# Reading a nanobody interface on a DUF2493 protein, swap by swap

The surface this nanobody covers takes in one face of a helix, the neighbouring strands and several loops, mixing hydrophobic side chains with charged ones. The target is a DUF2493 domain-containing protein from Hyphomicrobiales.

Target sequence: MRVLVCGGREYANRKRLRSALSDMHKEAPISVVIAGGAPGADRLAEEWARHYGVPAIRMEANWTRYGKKAGPIRNQWMIDLCSPEVVVAFPGGFGTTDMIRRARSANIKVIEVDGWRS

Starting nanobody: QVQLVESGGGLVQAGGSLRLSCAASGFTFSTSYMYWYRQAPGKEREWVAAISGEKGGTRYADSVKGRFTISRDNAKNTVYLQMNSLKPEDTAVYYCNVILRISTTRIRAYWGQGTQVTVSA

Modelled complex:
């Protein structure tokens, strides 16, 4: 299962992120972790992937070329080029909200951790 | 007691068609994303198609676009996979899947037993 992870640059709850990804990995093995390369949730997802021997794709934003638009452009690249099967979203700001909106528009399931209604 | 039960598999010649069904119970079906996966002998399980619960939006793997159609009947708690123009490469066990958030921090994926599809040359 190709899993895109997003969340805040200040998201630091390693235990919750590890539990969410490990739960999924146990029943539906994660074949690749896709993340934007930012601090916070993105980095924690890469650390999880390294620990479990799962490949990671880092899709960095080109801030120099695109300025304010770099984040949204990179978010669309992750959908178009990496074909995620599911997005796991941790609490975050505008970048995370943009990622969630784009994923839903592309008919990709989004699982919001912390704040998801049951 | 989430249950997913696939049916409709069988032996078919290349170019033929099959319709798979997945009967679901034990969760709120109408709002859940439903998935089809397949696993060929000696290969990893791969994604085939997905359907959203609310708007019925669909997504397909490139290898099946234009040939396969996912659909759902919320009154019957059933998801379907219509497979047309079948190829020998489509030979696999086909699985229905749902991913549920079971608490604020816990996620669980559920699978059916699978249904065999065999496409002869």
């Amino acid at each position: 299962m190709r899993v895109l992870v997003c969340g805040g640059r200040e998201y630091a709850n390693r235990k919750r992120l590890r539990s969410a990804l490990s739960d999924m990995h146990k029943e539906a093995p994660i074949s690749v972790v896709i993340a934007g390369g930012a601090p916070g949730a993105d980095r924690l997802a890469e650390e999880w992937a390294r620990h479990y021997g799962v490949p990671a794709i880092r899709m960095e934003a080109n801030w120099t070329r695109y300025g304010k638009k770099a984040g949204p452009i990179r978010n669309q690249w992750m959908i178009d080029l990496c074909s995620p099967e599911v997005v796991v979203a941790f609490p975050g700001g505008f970048g995370t909200t943009d990622m969630i909106r784009r994923a839903r528009s592309a008919n990709i399931k989004v699982i919001e951790v912390d704040g998801w209604r049951s | 007691q989430v249950q997913l039960v696939e049916s409709g598999g069988g032996l078919v010649q290349a170019g033929g068609s099959l319709r798979l069904s997945c009967a679901a119970s034990g969760f709120t079906f109408s709002t859940s994303y439903m998935y089809w996966y397949r696993q060929a002998p000696g290969k990893e399980r791969e994604w085939v198609a997905a359907i959203s619960g609310e708007k019925g939006g669909t997504r397909y793997a490139d290898s099946v676009k234009g040939r396969f159609t996912i659909s759902r009947d919320n009154a019957k708690n059933t998801v379907y996979l219509q497979m047309n123009s079948l190829k020998p490469e489509d030979t696999a066990v086909y699985y229905c899947n749902v991913i549920l958030r079971i608490s604020t921090t816990r996620i669980r994926a559920y699978w059916g037993q699978g249904t065999q599809v065999t496409v002869s040359a």

All structures and outcomes here are model predictions, plausible but untested by experiment. Numbering runs sequentially along each chain, without an antibody scheme. Every swap is in the nanobody, and each step is compared with the parent sequence, meaning the best design so far.

## Step 1: R108H

R108 in CDR3 only grazes E27 on the target's helix. With histidine there, the design ranks worse. H108 rests against E27, but it is usually uncharged, so the swap may give up arginine's attraction to that acid.

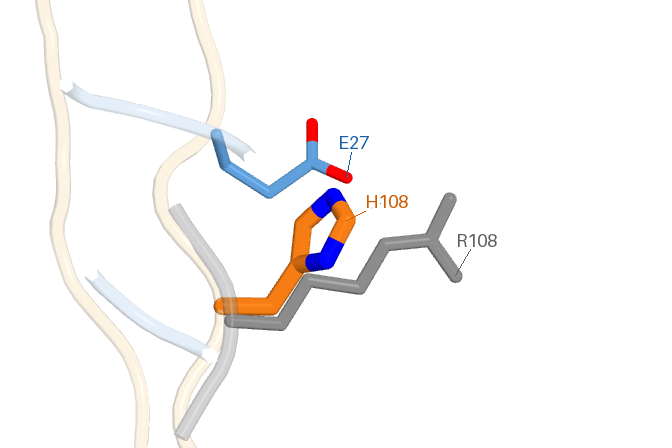
R108H beside target E27, with the old side chain in gray, the new one in orange and target residues in blue. These views use one predicted model apiece and draw its polar contacts as dashes; the text goes by what most predictions agree on, which may be fewer bonds.

## Step 2: Y33R/T105N

Y33 in CDR1 lies against the target's I108 and K109, while T105 in CDR3 touches its R16. The pair ranks far worse, and no reliable pose emerges. Trading an aromatic ring for a positive charge beside a lysine is a plausible cause, though either swap could contribute.

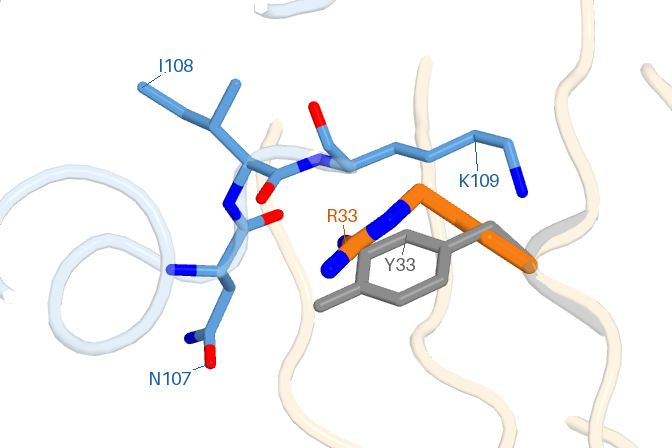
Y33R overlaid on the parent pose, with target N107, I108 and K109.

## Step 3: R106Q/I107F

In CDR3, R106 forms a salt bridge with target D23, and I107 nestles among target M24, V88, I111 and V113. Predicted binding weakens sharply, and the model cannot place the nanobody confidently. Glutamine cannot keep the salt bridge and phenylalanine may be too bulky, but their effects cannot be separated.

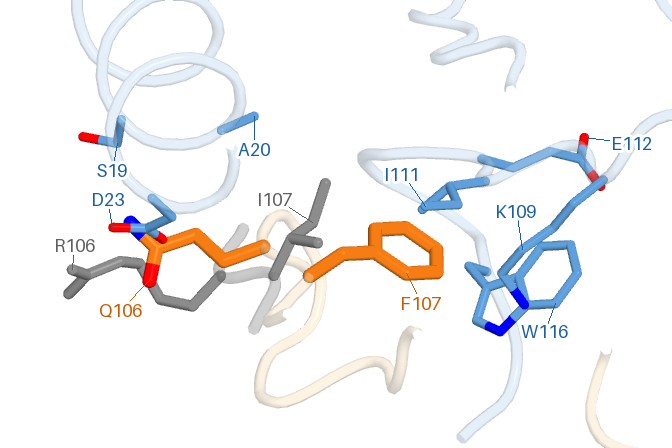
R106Q/I107F overlaid on the parent pose, near target A20, D23 and I111.

## Step 4: G53D/T104S

G53 in CDR2 has no lasting target contact, and T104 in CDR3 hydrogen-bonds to target D114, backbone to backbone. This variant ranks better and becomes the parent sequence. S104 keeps that bond and D53 finds no steady partner, so the contacts leave the gain unexplained.

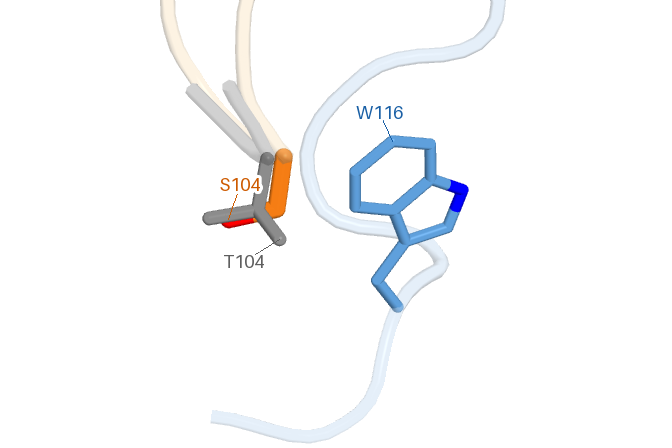
T104S shown with target W116.

## Step 5: Y33D/S104H

Y33 leans on the target's I108 and K109, and S104 holds the backbone bond to its D114. The result ranks far worse, without a dependable pose. Aspartate might complement the lysine, but it cannot supply a ring's packing surface. The larger histidine could also be responsible.

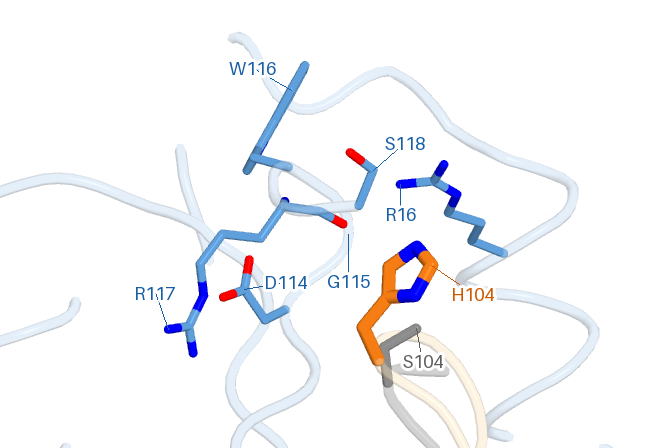
S104H with target R16 and the stretch from D114 to S118.

## Step 6: E54S/S104T

E54 in CDR2 makes no consistent target contact, while S104 bonds to target D114. The ranking is essentially unchanged, so the parent sequence stays. S54 likewise has no partner, and T104 retains the backbone bond. Both small hydroxyl residues seem acceptable at 104, which hints that D53 matters in step 4 without isolating it.

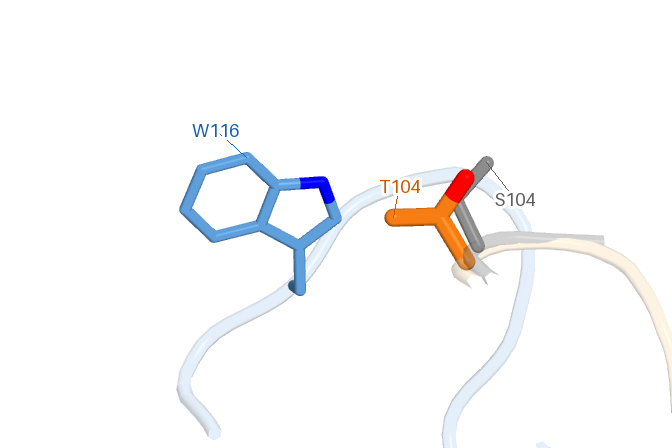
S104T shown with target W116.

## Step 7: A109P

A109 in CDR3 sits against target E27. Proline is predicted to strengthen binding and is carried forward. P109 reaches the target's M24 and A28 as well as E27, although nanobody I99 loses its backbone bond to target K109. The ring probably covers the end of the helix more fully, and it may also stiffen CDR3.

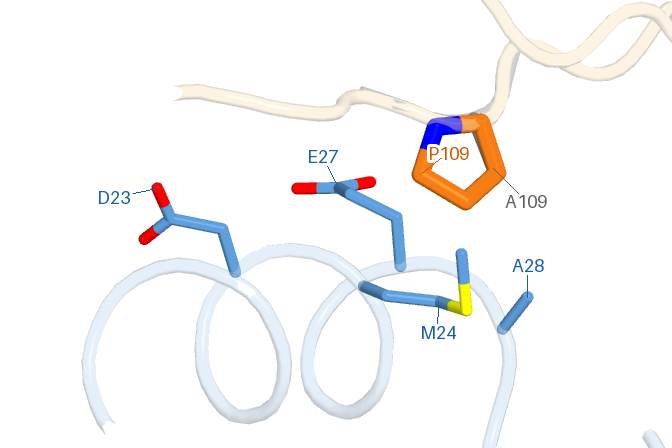
A109P with target D23, M24, E27 and A28.

## Step 8: Y33N

This time Y33, resting on target I108 and K109, changes alone. The design is predicted to bind far worse, and its pose becomes uncertain. Losing the tyrosine is therefore enough to cause a large drop, probably because a short polar side chain cannot cover the isoleucine and the lysine's hydrocarbon stem.

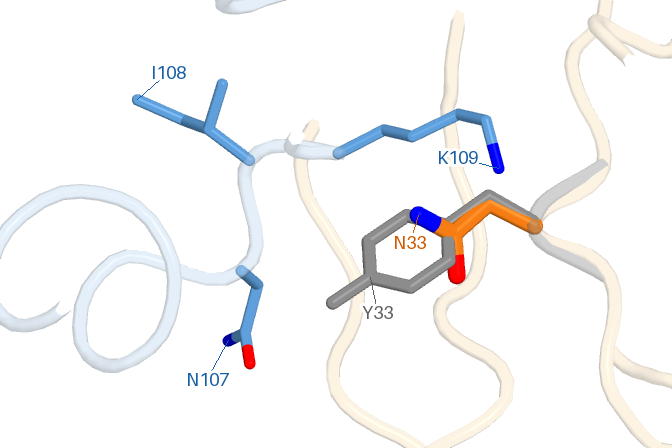
Y33N overlaid on the parent pose, with target N107, I108 and K109.

## Step 9: R59L/S104K

R59 in CDR2 hydrogen-bonds to the backbone of target A106 and lies along N107 and I108. S104 bonds to target D114. Together the swaps rank far worse. The nanobody adopts a different pose, with L59 on target M59 and W77, and K104 without a steady contact. Leucine cannot donate arginine's side-chain hydrogen bond, which may release that edge, but the lysine could matter too.

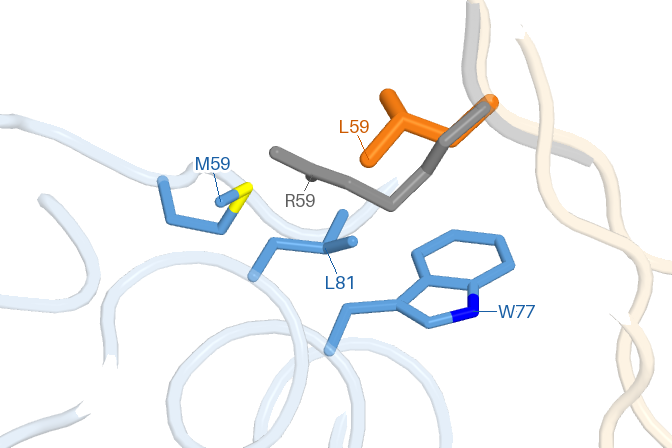
R59L with the earlier nanobody overlaid on the variant's pose, near target M59, W77 and L81.

## Step 10: Y33E/P109M

Y33 covers target I108 and K109, and P109 meets target M24, E27 and A28. A large weakening of binding is predicted, with no trustworthy pose. This fits the apparent need for tyrosine's ring at 33, and leaves methionine's own effect unknown.

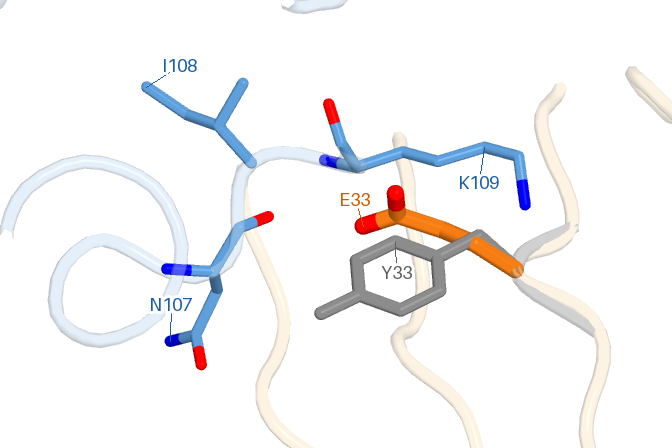
Y33E overlaid on the parent pose, with target N107, I108 and K109.

## Step 11: S32E/T105F

S32 in CDR1 has no stable target contact, and T105 touches target R16. The combination is predicted to bind better and becomes the parent sequence. E32 forms a salt bridge with target K109, while F105 spreads over R16 and S19 on the helix.

Nanobody Y35 and I99 stop packing against that lysine, but I99 regains its backbone bond to it, and nanobody R101 meets target V113. The charge pair and the broader packing could each explain the gain.

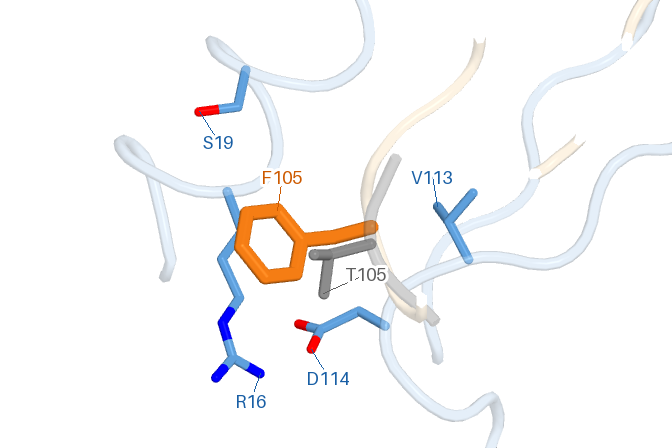
T105F with target R16, S19, V113 and D114.

## Step 12: G57S/S104F

G57 in CDR2 just brushes target N107, and S104 makes its backbone bond to target D114. The variant ranks far worse. Yet S57 now packs against N107, and F104 keeps the bond while touching target R16, D114 and G115. These contacts do not explain the drop. Lost glycine flexibility or strain from the bulky ring are possibilities.

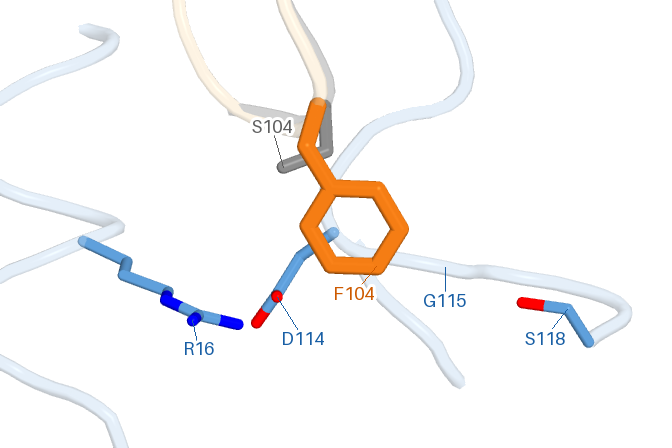
S104F with target R16, D114, G115 and S118.

## Step 13: I107S

I107 fills the hydrophobic pocket lined by target M24, V88, I111 and V113. Serine alone is predicted to weaken binding greatly, leaving no convincing pose. A small polar side chain probably leaves the pocket unfilled and removes an anchor for CDR3.

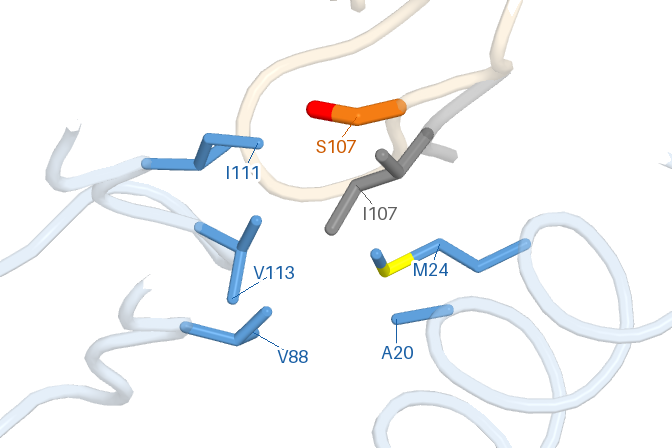
I107S overlaid on the parent pose, with target A20, M24, V88, I111 and V113.

## Step 14: F105Q/P109N

F105 lies on target R16 and S19, and P109 on target M24, E27 and A28. This polar pair ranks far worse. Q105 hydrogen-bonds to R16 and the backbone of N109 to E27, but these positions lose contact with S19 and M24. Nanobody R101 and I107 also slip off target V113. The new bonds apparently cannot repay the lost packing, though neither swap is isolated.

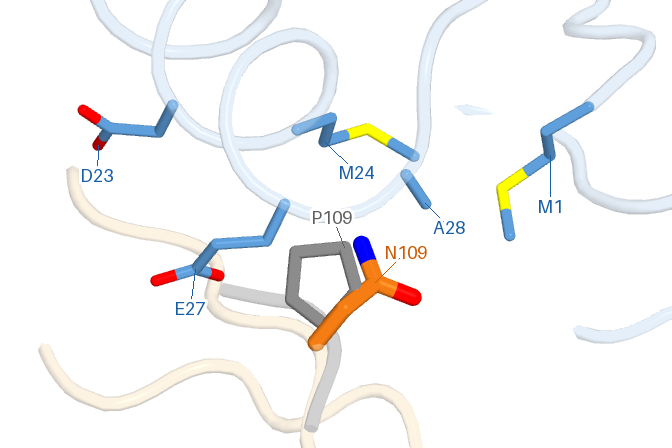
P109N with target M1, D23, M24, E27 and A28.

## Step 15: F105I

F105, on target R16 and S19, now changes alone. Predicted binding stays about level, and phenylalanine is retained. I105 keeps R16 and exchanges S19 for target A20, V113 and D114. This site seems to accept different hydrophobic shapes without requiring an aromatic ring.

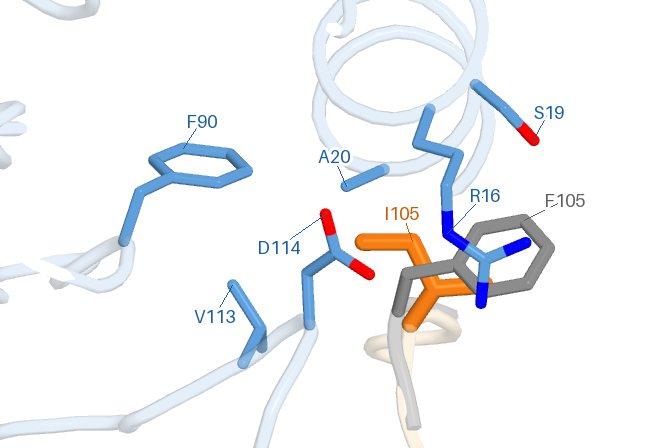
F105I with target R16, S19, A20, V113 and D114.

## Step 16: I107W

I107 occupies the pocket between target M24, V88, I111 and V113. With tryptophan, the design ranks far worse. W107 touches only I111 of that set, and nanobody I99 loses target V86, I111 and its backbone bond to K109. The indole is probably too large to enter and disturbs its neighbours. Taken with serine, this suggests that the pocket demands both the right size and nonpolar character.

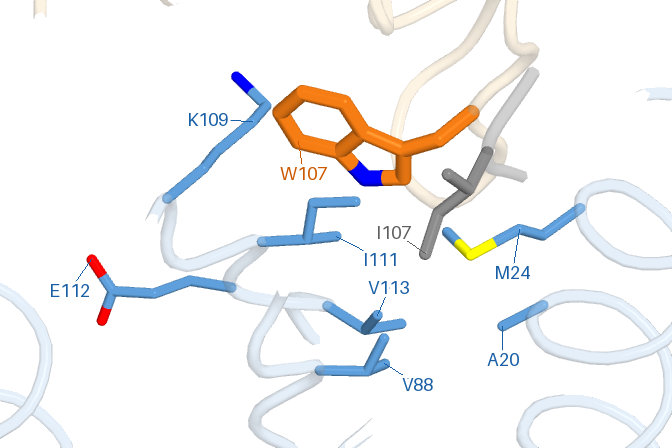
I107W with target A20, M24, V88, I111 and V113.

## The resulting design

The best design comes from step 11 and carries S32E/G53D/T104S/T105F/A109P. It ranks far better than the start, and its interface is predicted with confidence.

Final nanobody: QVQLVESGGGLVQAGGSLRLSCAASGFTFSTEYMYWYRQAPGKEREWVAAISDEKGGTRYADSVKGRFTISRDNAKNTVYLQMNSLKPEDTAVYYCNVILRISSFRIRPYWGQGTQVTVSA

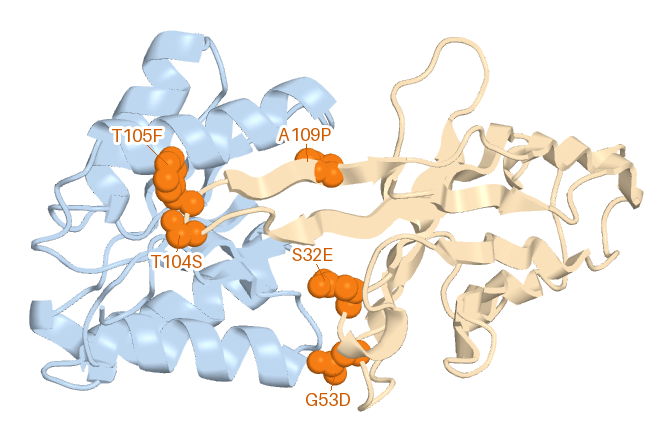
The final complex, with the target in pale blue, the nanobody in pale orange and side chains that differ from the start as orange spheres.

## What this target wants

The predictions favor two nanobody anchors: isoleucine at 107 in the target's M24/V88/I111/V113 pocket, and tyrosine at 33 over its N107–K109 loop. Along the helix they favor proline at 109, arginine at 108, and phenylalanine or isoleucine at 105.

The favored design also pairs nanobody E32 with target K109 and R106 with target D23, while R59 bonds to the backbone of target A106. Serine or threonine at 104 maintains the backbone bond to target D114. Support for these comes only from paired swaps. Nanobody Y35, Y37 and W47 around target E85, along with I99 and W111, contribute contacts but remain untested.

The predictions argue against shrinking or greatly enlarging residue 107 and against replacing Y33 with short polar or charged residues. More tentatively, they disfavor large side chains at 104 and trading the packing at 105 and 109 for polar groups.